# Reading a minibinder's interface with dUTPase, one swap at a time

Our starting design is a 63-residue minibinder that lays three helices and their adjoining loops against deoxyuridine 5'-triphosphate nucleotidohydrolase, or dUTPase. All structures and binding effects here are computed, and none has been tested experimentally.

Target: MSINIRNQSTNELPEYATNGAAGMDIRAYLTEAVTLQPLERRLIPTGLFLEIPLGFEVQIRPRSGLAYKHGITVLNSPGTIDSDYRGEVGVLLVNLSNEAFVIENGERIAQMVVAAHEQASWKEVSELSDTDRGAGGFGSTGKH

Starting design: GEEDMTQQEAYERFNARYEAAMAEDPDGPHPELEEEFEKMLARFRPELAEGLSPEEMDALENH

The two are predicted to dock like this:
Amino acid sequence: MSINIRNQSTNELPEYATNGAAGMDIRAYLTEAVTLQPLERRLIPTGLFLEIPLGFEVQIRPRSGLAYKHGITVLNSPGTIDSDYRGEVGVLLVNLSNEAFVIENGERIAQMVVAAHEQASWKEVSELSDTDRGAGGFGSTGKH
Amino acid sequence: GEEDMTQQEAYERFNARYEAAMAEDPDGPHPELEEEFEKMLARFRPELAEGLSPEEMDALENH
């Protein structure tokens, strides 16, 4: 699908790394490097502005290597950008490690995922139908 | 005890396990470790989000 994008940064536009990729890496837009101290959080600008079509959202997710190996994660993951938002895409990073981490301009700091969504219309009822699961549920690892 | 573990101590414990798992099986999926990271982040998110500025709060709610 086509999404209008305005780019105020000096970086190239985000792109999918492979034909099967679900997300695109997005880069920091900084006039000077940011050092994120242990437990510090910072809203990092991207210089990107999106016109997301109705029925879609954009999610901001951590880069797994950055999160797992370096402790630099997106505090509000998954962050949802609604289709009527016209502000700058920002990434709220936090440093969970004991070491300072330097973020430079152009560094890939998060993933952006475009996703379709539905809006619910409620039908209020006094009771729900039964299921085998009922009020129980599986955790994310409950599948075989 | 684990209930007294700081965010940094929890992450360092996770990172040691992650590095060991990657050394043993660098190509395999590690779903238990991924789940552990998410549980750790969820546990500490309220503390990490304490005292957000208005701009940070807007990013948190709109992202």
């Amino acid at each position: 699908m086509s999404i209008n994008i305005r780019n105020q940064s000096t970086n190239e536009l985000p792109e999918y790394a492979t034909n099967g990729a679900a997300g695109m890496d997005i880069r920091a837009y900084l006039t000077e490097a940011v050092t994120l101290q242990p437990l510090e959080r910072r809203l990092i600008p991207t210089g990107l502005f999106l016109e997301i079509p109705l029925g879609f959202e954009v999610q901001i997710r951590p880069r797994s290597g950055l999160a797992y190996k370096h402790g630099i994660t997106v505090l509000n993951s998954p962050g949802t950008i609604d289709s009527d938002y016209r502000g700058e895409v920002g990434v709220l990073l936090v440093n969970l490690s004991n070491e300072a981490f330097v973020i430079e301009n152009g560094e890939r700091i998060a993933q952006m995922v475009v996703a379709a969504h539905e809006q619910a219309s409620w039908k209020e009822v006094s009771e729900l139908s039964d299921t085998d699961r009922g009020a129980g549920g599986f955790g994310s690892t409950g599948k075989h | 005890g684990e209930e007294d573990m700081t965010q940094q101590e929890a992450y360092e414990r996770f990172n040691a396990r992650y590095e060991a798992a990657m050394a043993e099986d660098p190509d395999g999926p590690h779903p238990e470790l991924e789940e552990e990271f998410e549980k750790m982040l969820a546990r500490f998110r309220p503390e990490l989000a304490e005292g957000l500025s208005p701009e940070e709060m807007d990013a948190l709610e709109n992202h």

The binder's first two helices surround target Y68 with Y11, F14, N15, Y18, E34 and F37. The end of helix 2 and the following loop meet target L75 and R41. Helix 3 crosses target L43, N76 and L92, and the binder's tail reaches target T80 and I81.

Each design is compared with the baseline, meaning the best design so far.

## 1. H63Q

Problem: The binder's terminal H63 rests against target G79, I81, V89 and G90 and hydrogen-bonds to the backbones of T80 and G90. Is predicted binding preserved, improved or reduced following H63Q?

Solution: Reduced. The variant cannot be placed reliably, so its contacts are unknown. Glutamine may replace the ring's packing poorly in this setting.

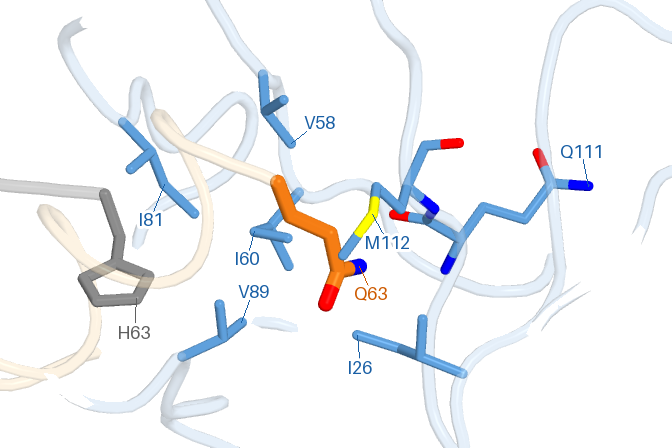
H63Q overlaid on the baseline pose, with the old side chain gray, the new one orange and target residues, including I81 and V89, blue. In every panel, a dashed line is a polar contact in that particular model; the text goes by what most predictions agree on, which may be fewer bonds.

## 2. G51D

Problem: Binder G51, in the loop between helices 2 and 3, only grazes target R41. Should we expect G51D to boost binding?

Solution: No, expect a steep decline. Aspartate looks like a natural partner for arginine, but no dependable pose emerges. The loop may need a backbone shape that glycine adopts more easily.

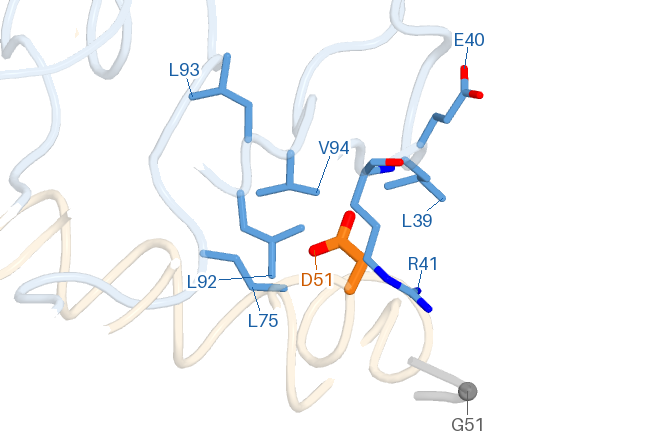
G51D overlaid on the baseline pose, near target E40, R41 and L75.

## 3. F37H

Problem: F37 on binder helix 2 nestles among target A67, Y68, T73 and L96. True or false: with F37H, predicted binding falls below the baseline's.

Solution: True, and by a wide margin. The model settles on no convincing arrangement. This largely nonpolar patch probably suits a phenyl ring better than a smaller, polar imidazole.

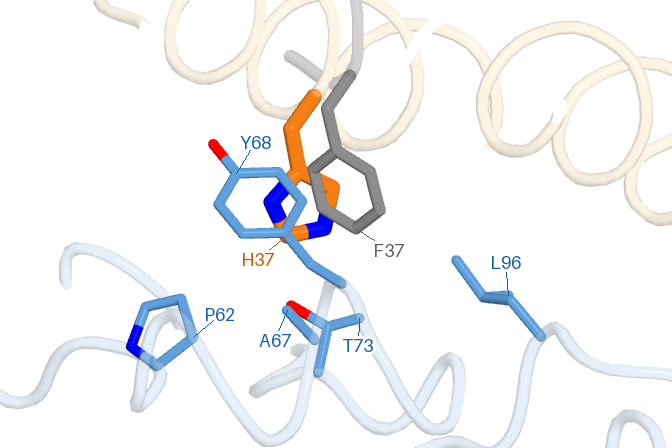
F37H among target A67, Y68, T73 and L96.

## 4. N15D

Problem: N15 on binder helix 1 hydrogen-bonds to the backbone of target Y68. Does N15D preserve, improve or reduce modelled binding?

Solution: It reduces it sharply, leaving the pose uncertain. Asparagine can donate a hydrogen bond to a backbone carbonyl and aspartate ordinarily cannot, which likely matters more than their similar shapes.

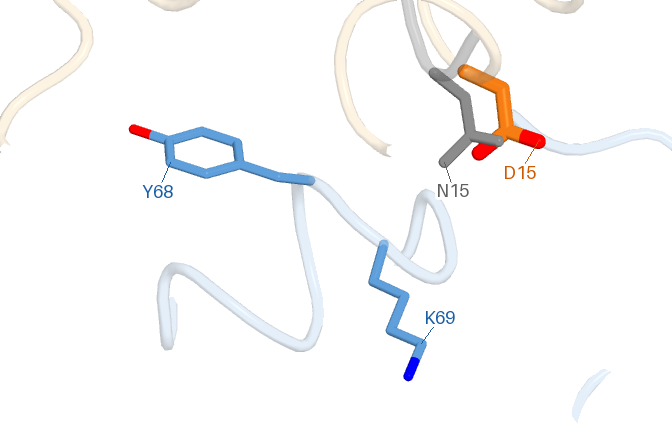
N15D overlaid on the baseline pose, beside target Y68 and K69.

## 5. L52Y

Problem: Binder L52, in the loop before helix 3, leans on target R41. Is L52Y likely to strengthen binding?

Solution: No, expect a large drop. There is no trustworthy pose to inspect, though tyrosine may be too bulky for the space leucine fills.

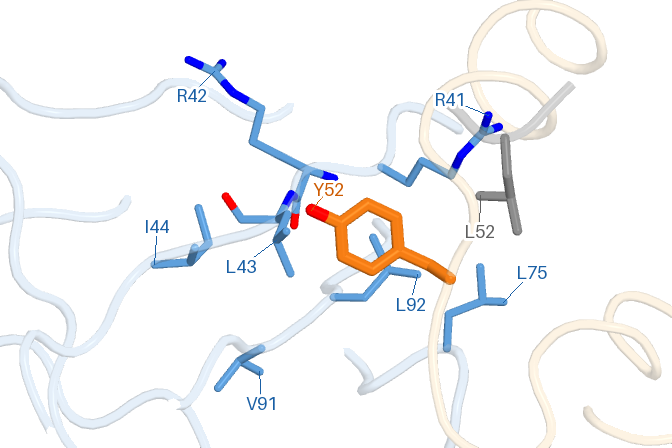
L52Y overlaid on the baseline pose, near target R41, L43 and L75.

## 6. Y11W

Problem: Y11 on binder helix 1 hydrogen-bonds to the target backbone from Y68 through G71 and lies against Y68, H70, G71, L96 and S97. True or false: Y11W weakens predicted binding.

Solution: True, greatly so on this baseline. The variant's placement is unresolved. Perhaps this interface cannot absorb both a larger ring and the loss of tyrosine's hydroxyl.

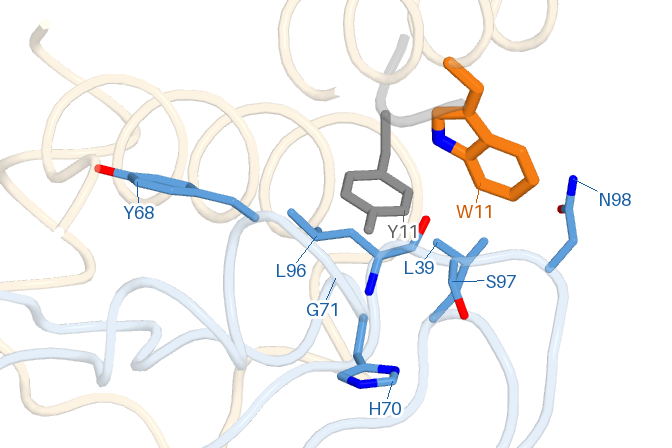
Y11W overlaid on the baseline pose, near target Y68, H70, G71 and L96.

## 7. E34N

Problem: E34 on binder helix 2 lies against target Y68. Is computed binding preserved, improved or reduced after E34N?

Solution: Reduced, with no reliable contacts to explain why. Asparagine gives up both length and negative charge, and either could matter.

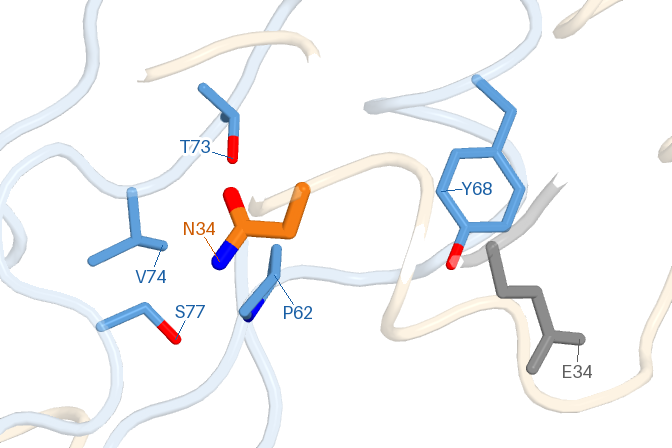
E34N overlaid on the baseline pose, near target P62, Y68 and T73.

## 8. E55I

Problem: E55 on binder helix 3 touches target L43. Should we expect a boost from E55I?

Solution: No, expect much weaker binding, so the starting design remains the baseline. With no clear pose, the cause is open. Glutamate may support the helix or face solvent in a way isoleucine cannot.

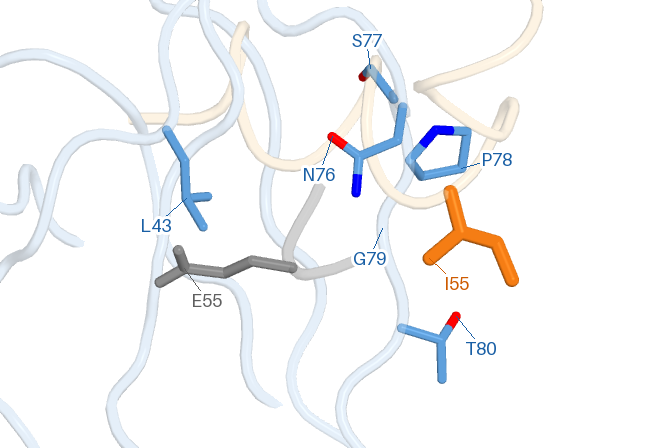
E55I overlaid on the baseline pose, near target L43 and N76.

## 9. L60F

Problem: L60 on binder helix 3 sits against target N76. True or false: with L60F, the binder is predicted to hold the target less well.

Solution: False; predicted binding improves, and L60F joins the baseline. F60 keeps the N76 contact, adds a backbone hydrogen bond to it, and reaches target L75 and L92. Binder E56 also meets target R41. The larger ring plausibly covers hydrophobic surface that leucine leaves unused.

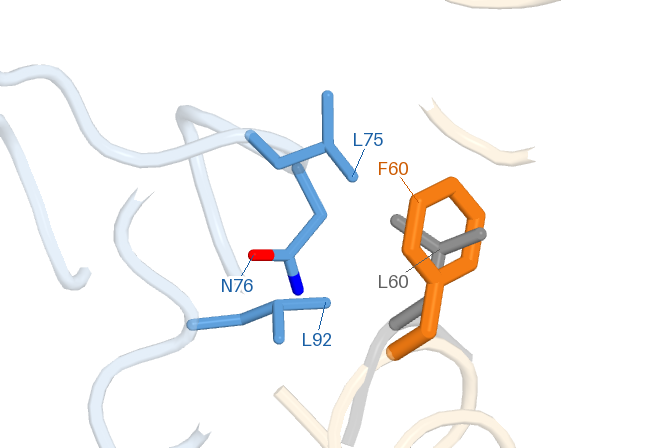
L60F with target L75, N76 and L92.

## 10. H63Q

Problem: With F60 in place, binder H63 touches target I81, Y85, V89 and G90 and hydrogen-bonds to N76, T80 and G90. Does H63Q now preserve, improve or reduce predicted binding?

Solution: It roughly preserves it, and the baseline keeps H63. Q63 loses the links to target N76 and Y85 but retains the rest. Since the same swap hurts in design 1, F60 may make the binder less dependent on its terminal ring.

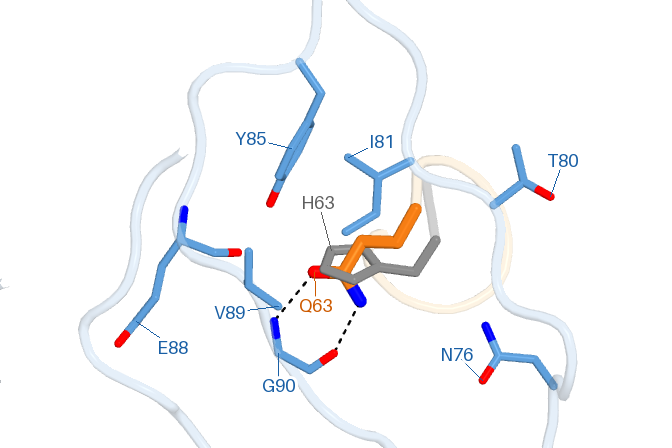
H63Q with target T80, I81, Y85, V89 and G90.

## 11. E34I

Problem: Binder E34 still flanks the ring of target Y68. Should we expect the hydrophobic swap E34I to help binding?

Solution: No, a large decline is likely. No credible pose results. Like asparagine, isoleucine is shorter than glutamate and uncharged, so the two may share a shortcoming.

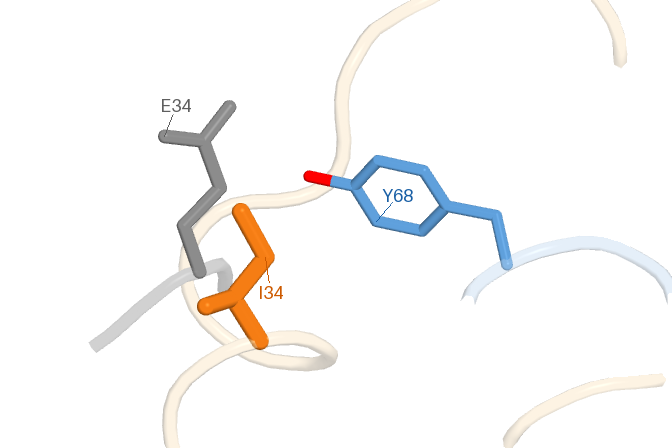
E34I beside target Y68.

## 12. A59V

Problem: A59 on binder helix 3 contacts target L43. True or false: A59V leaves modelled binding weaker than the baseline's.

Solution: False; modelled binding is far stronger, and A59V is carried forward. V59 still meets L43 and regains a backbone hydrogen bond to target N76 seen in the starting design. Its extra methyl groups probably fit more snugly against the leucine, outweighing the loss of binder G51's and E56's contacts with target R41, including a salt bridge.

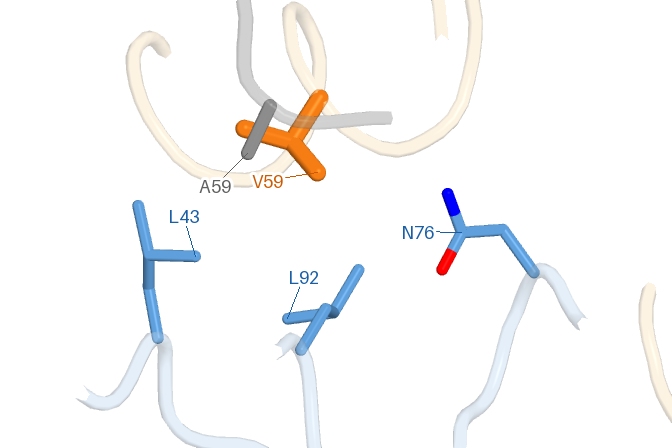
A59V with target L43, N76 and L92.

## 13. N15V

Problem: Binder N15 now hydrogen-bonds to the backbones of target Y68 and K69. Is predicted binding preserved, improved or reduced following N15V?

Solution: Greatly reduced. V15 touches Y68 but makes neither bond. Some contacts appear elsewhere, while others disappear, including binder V59's bond to target N76. Together with N15D, this suggests that the position needs a side-chain hydrogen-bond donor.

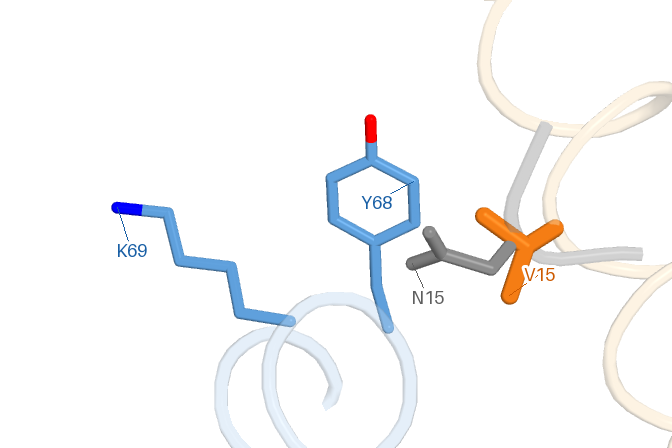
N15V beside target Y68 and K69.

## 14. E34W

Problem: E34W puts a large aromatic where the binder's glutamate meets target Y68. Should we expect tighter binding?

Solution: No, expect it to be far weaker. The pose is again uncertain, so contacts offer no explanation. All three replacements remove a negative charge, hinting that glutamate contributes to electrostatics or to the binder's own fold.

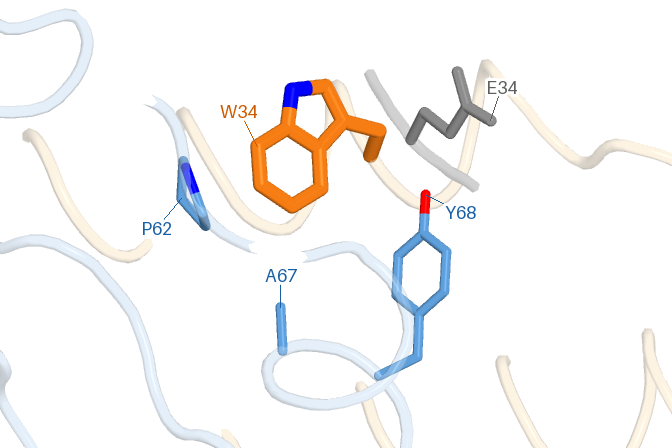
E34W near target P62, A67 and Y68.

## 15. Y11H

Problem: Binder Y11 still bonds to the target backbone from Y68 through G71, while touching G71, L96 and S97. True or false: Y11H lowers predicted affinity.

Solution: True, and steeply. The model cannot place the variant with confidence. Histidine can form hydrogen bonds, but it may be too small to span this site.

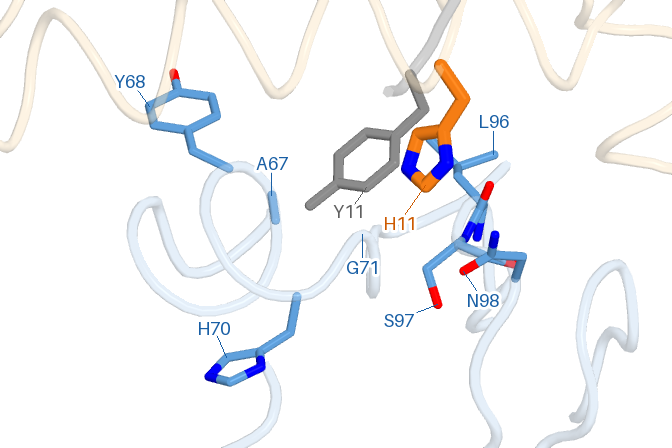
Y11H overlaid on the baseline pose, near target Y68, G71, L96 and S97.

## 16. Q7P

Problem: Q7, early in binder helix 1, touches target L96 and hydrogen-bonds to its backbone. Is computed binding preserved, improved or reduced with Q7P?

Solution: Improved, so Q7P enters the baseline. P7 only brushes target L39 and L96, but binder Q8 gains packing against target N98, as does binder Y11 against target H70. Proline is often tolerated at the start of a helix, and here it may help position its neighbours.

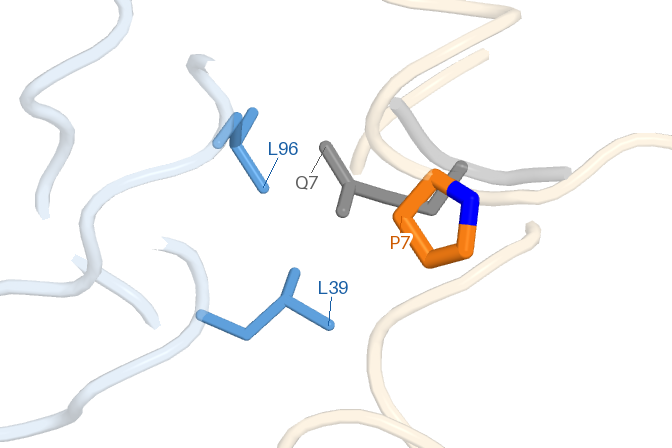
Q7P near target L39 and L96.

## 17. R45Y

Problem: R45 on binder helix 2 hydrogen-bonds to the backbones of target L75 and S77. Is a binding boost likely from R45Y?

Solution: No, expect a major decline. Y45 rests on L75 but makes neither bond. Elsewhere, contacts with target R41 and Y85 appear, while binder L52, E55 and V59 each lose an interaction. Arginine's long reach and hydrogen-bond donors probably suit this target loop better.

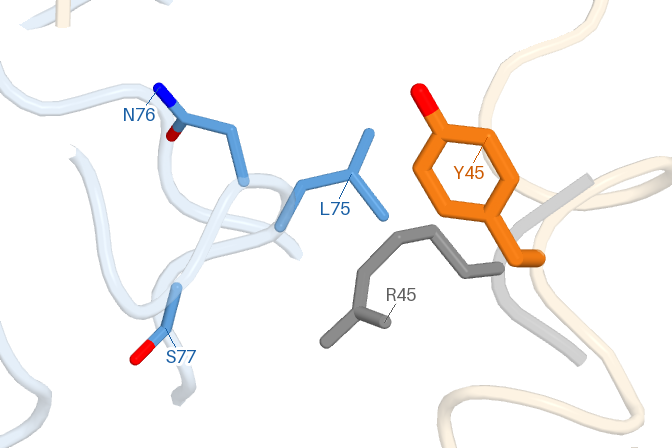
R45Y beside target L75, N76 and S77.

## 18. Y11W

Problem: In the current baseline, binder Y11 bonds to the target backbone from Y68 through G71 and contacts Y68, H70, G71, L96 and S97. True or false: Y11W weakens predicted binding here.

Solution: False; it is predicted to bind about as well, and the baseline keeps Y11. W11 hydrogen-bonds to the backbone of target A67 and lies against K69, H70, G71, L96 and S97, while binder F37 loses touch with target L96. The swaps adopted since design 6 may steady the complex enough to accommodate tryptophan, though none can be singled out.

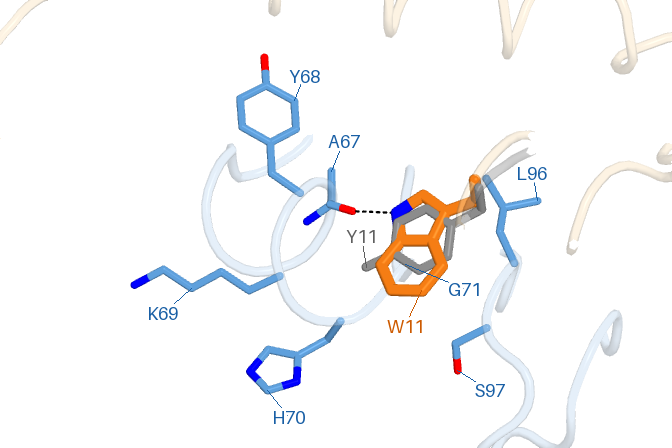
Y11W with target A67, K69, H70, G71, L96 and S97.

## What this target wants

The best design combines Q7P, A59V and L60F. It is predicted to bind far better than the start, with a confidently modelled interface.

Final design: GEEDMTPQEAYERFNARYEAAMAEDPDGPHPELEEEFEKMLARFRPELAEGLSPEEMDVFENH

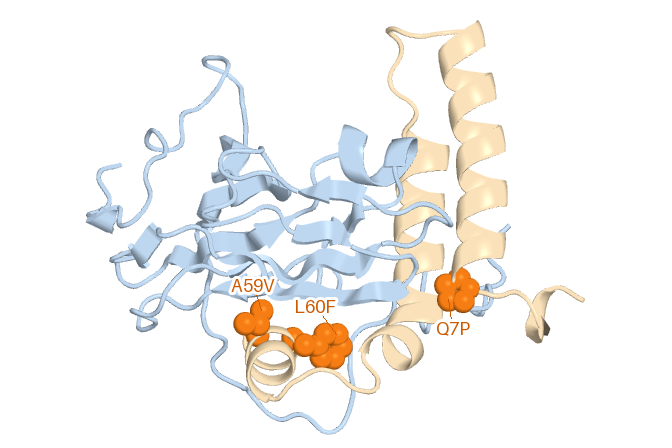
The final complex, with the target pale blue, the binder pale orange and the changed side chains P7, V59 and F60 as orange spheres.

Around target Y68, the predictions favor a large aromatic that can hydrogen-bond at binder position 11, asparagine at 15, glutamate at 34 and phenylalanine at 37. Proline is favored at 7, despite making little contact itself.

Further along, they favor arginine at binder position 45 to bond with the target's loop backbone, glycine at 51, leucine at 52 and glutamate at 55. Target L43, L75 and L92 appear to reward fuller hydrophobic packing from helix 3, supplied by valine at 59 and phenylalanine at 60.

The predictions argue against removing the binder's donors at 15 and 45, putting histidine at 11 or 37, or making the glutamates at 34 and 55 hydrophobic just because they touch nonpolar surface. Tryptophan at 11 and glutamine at 63 are tolerated only in improved backgrounds, so tyrosine and histidine, respectively, remain the safer choices.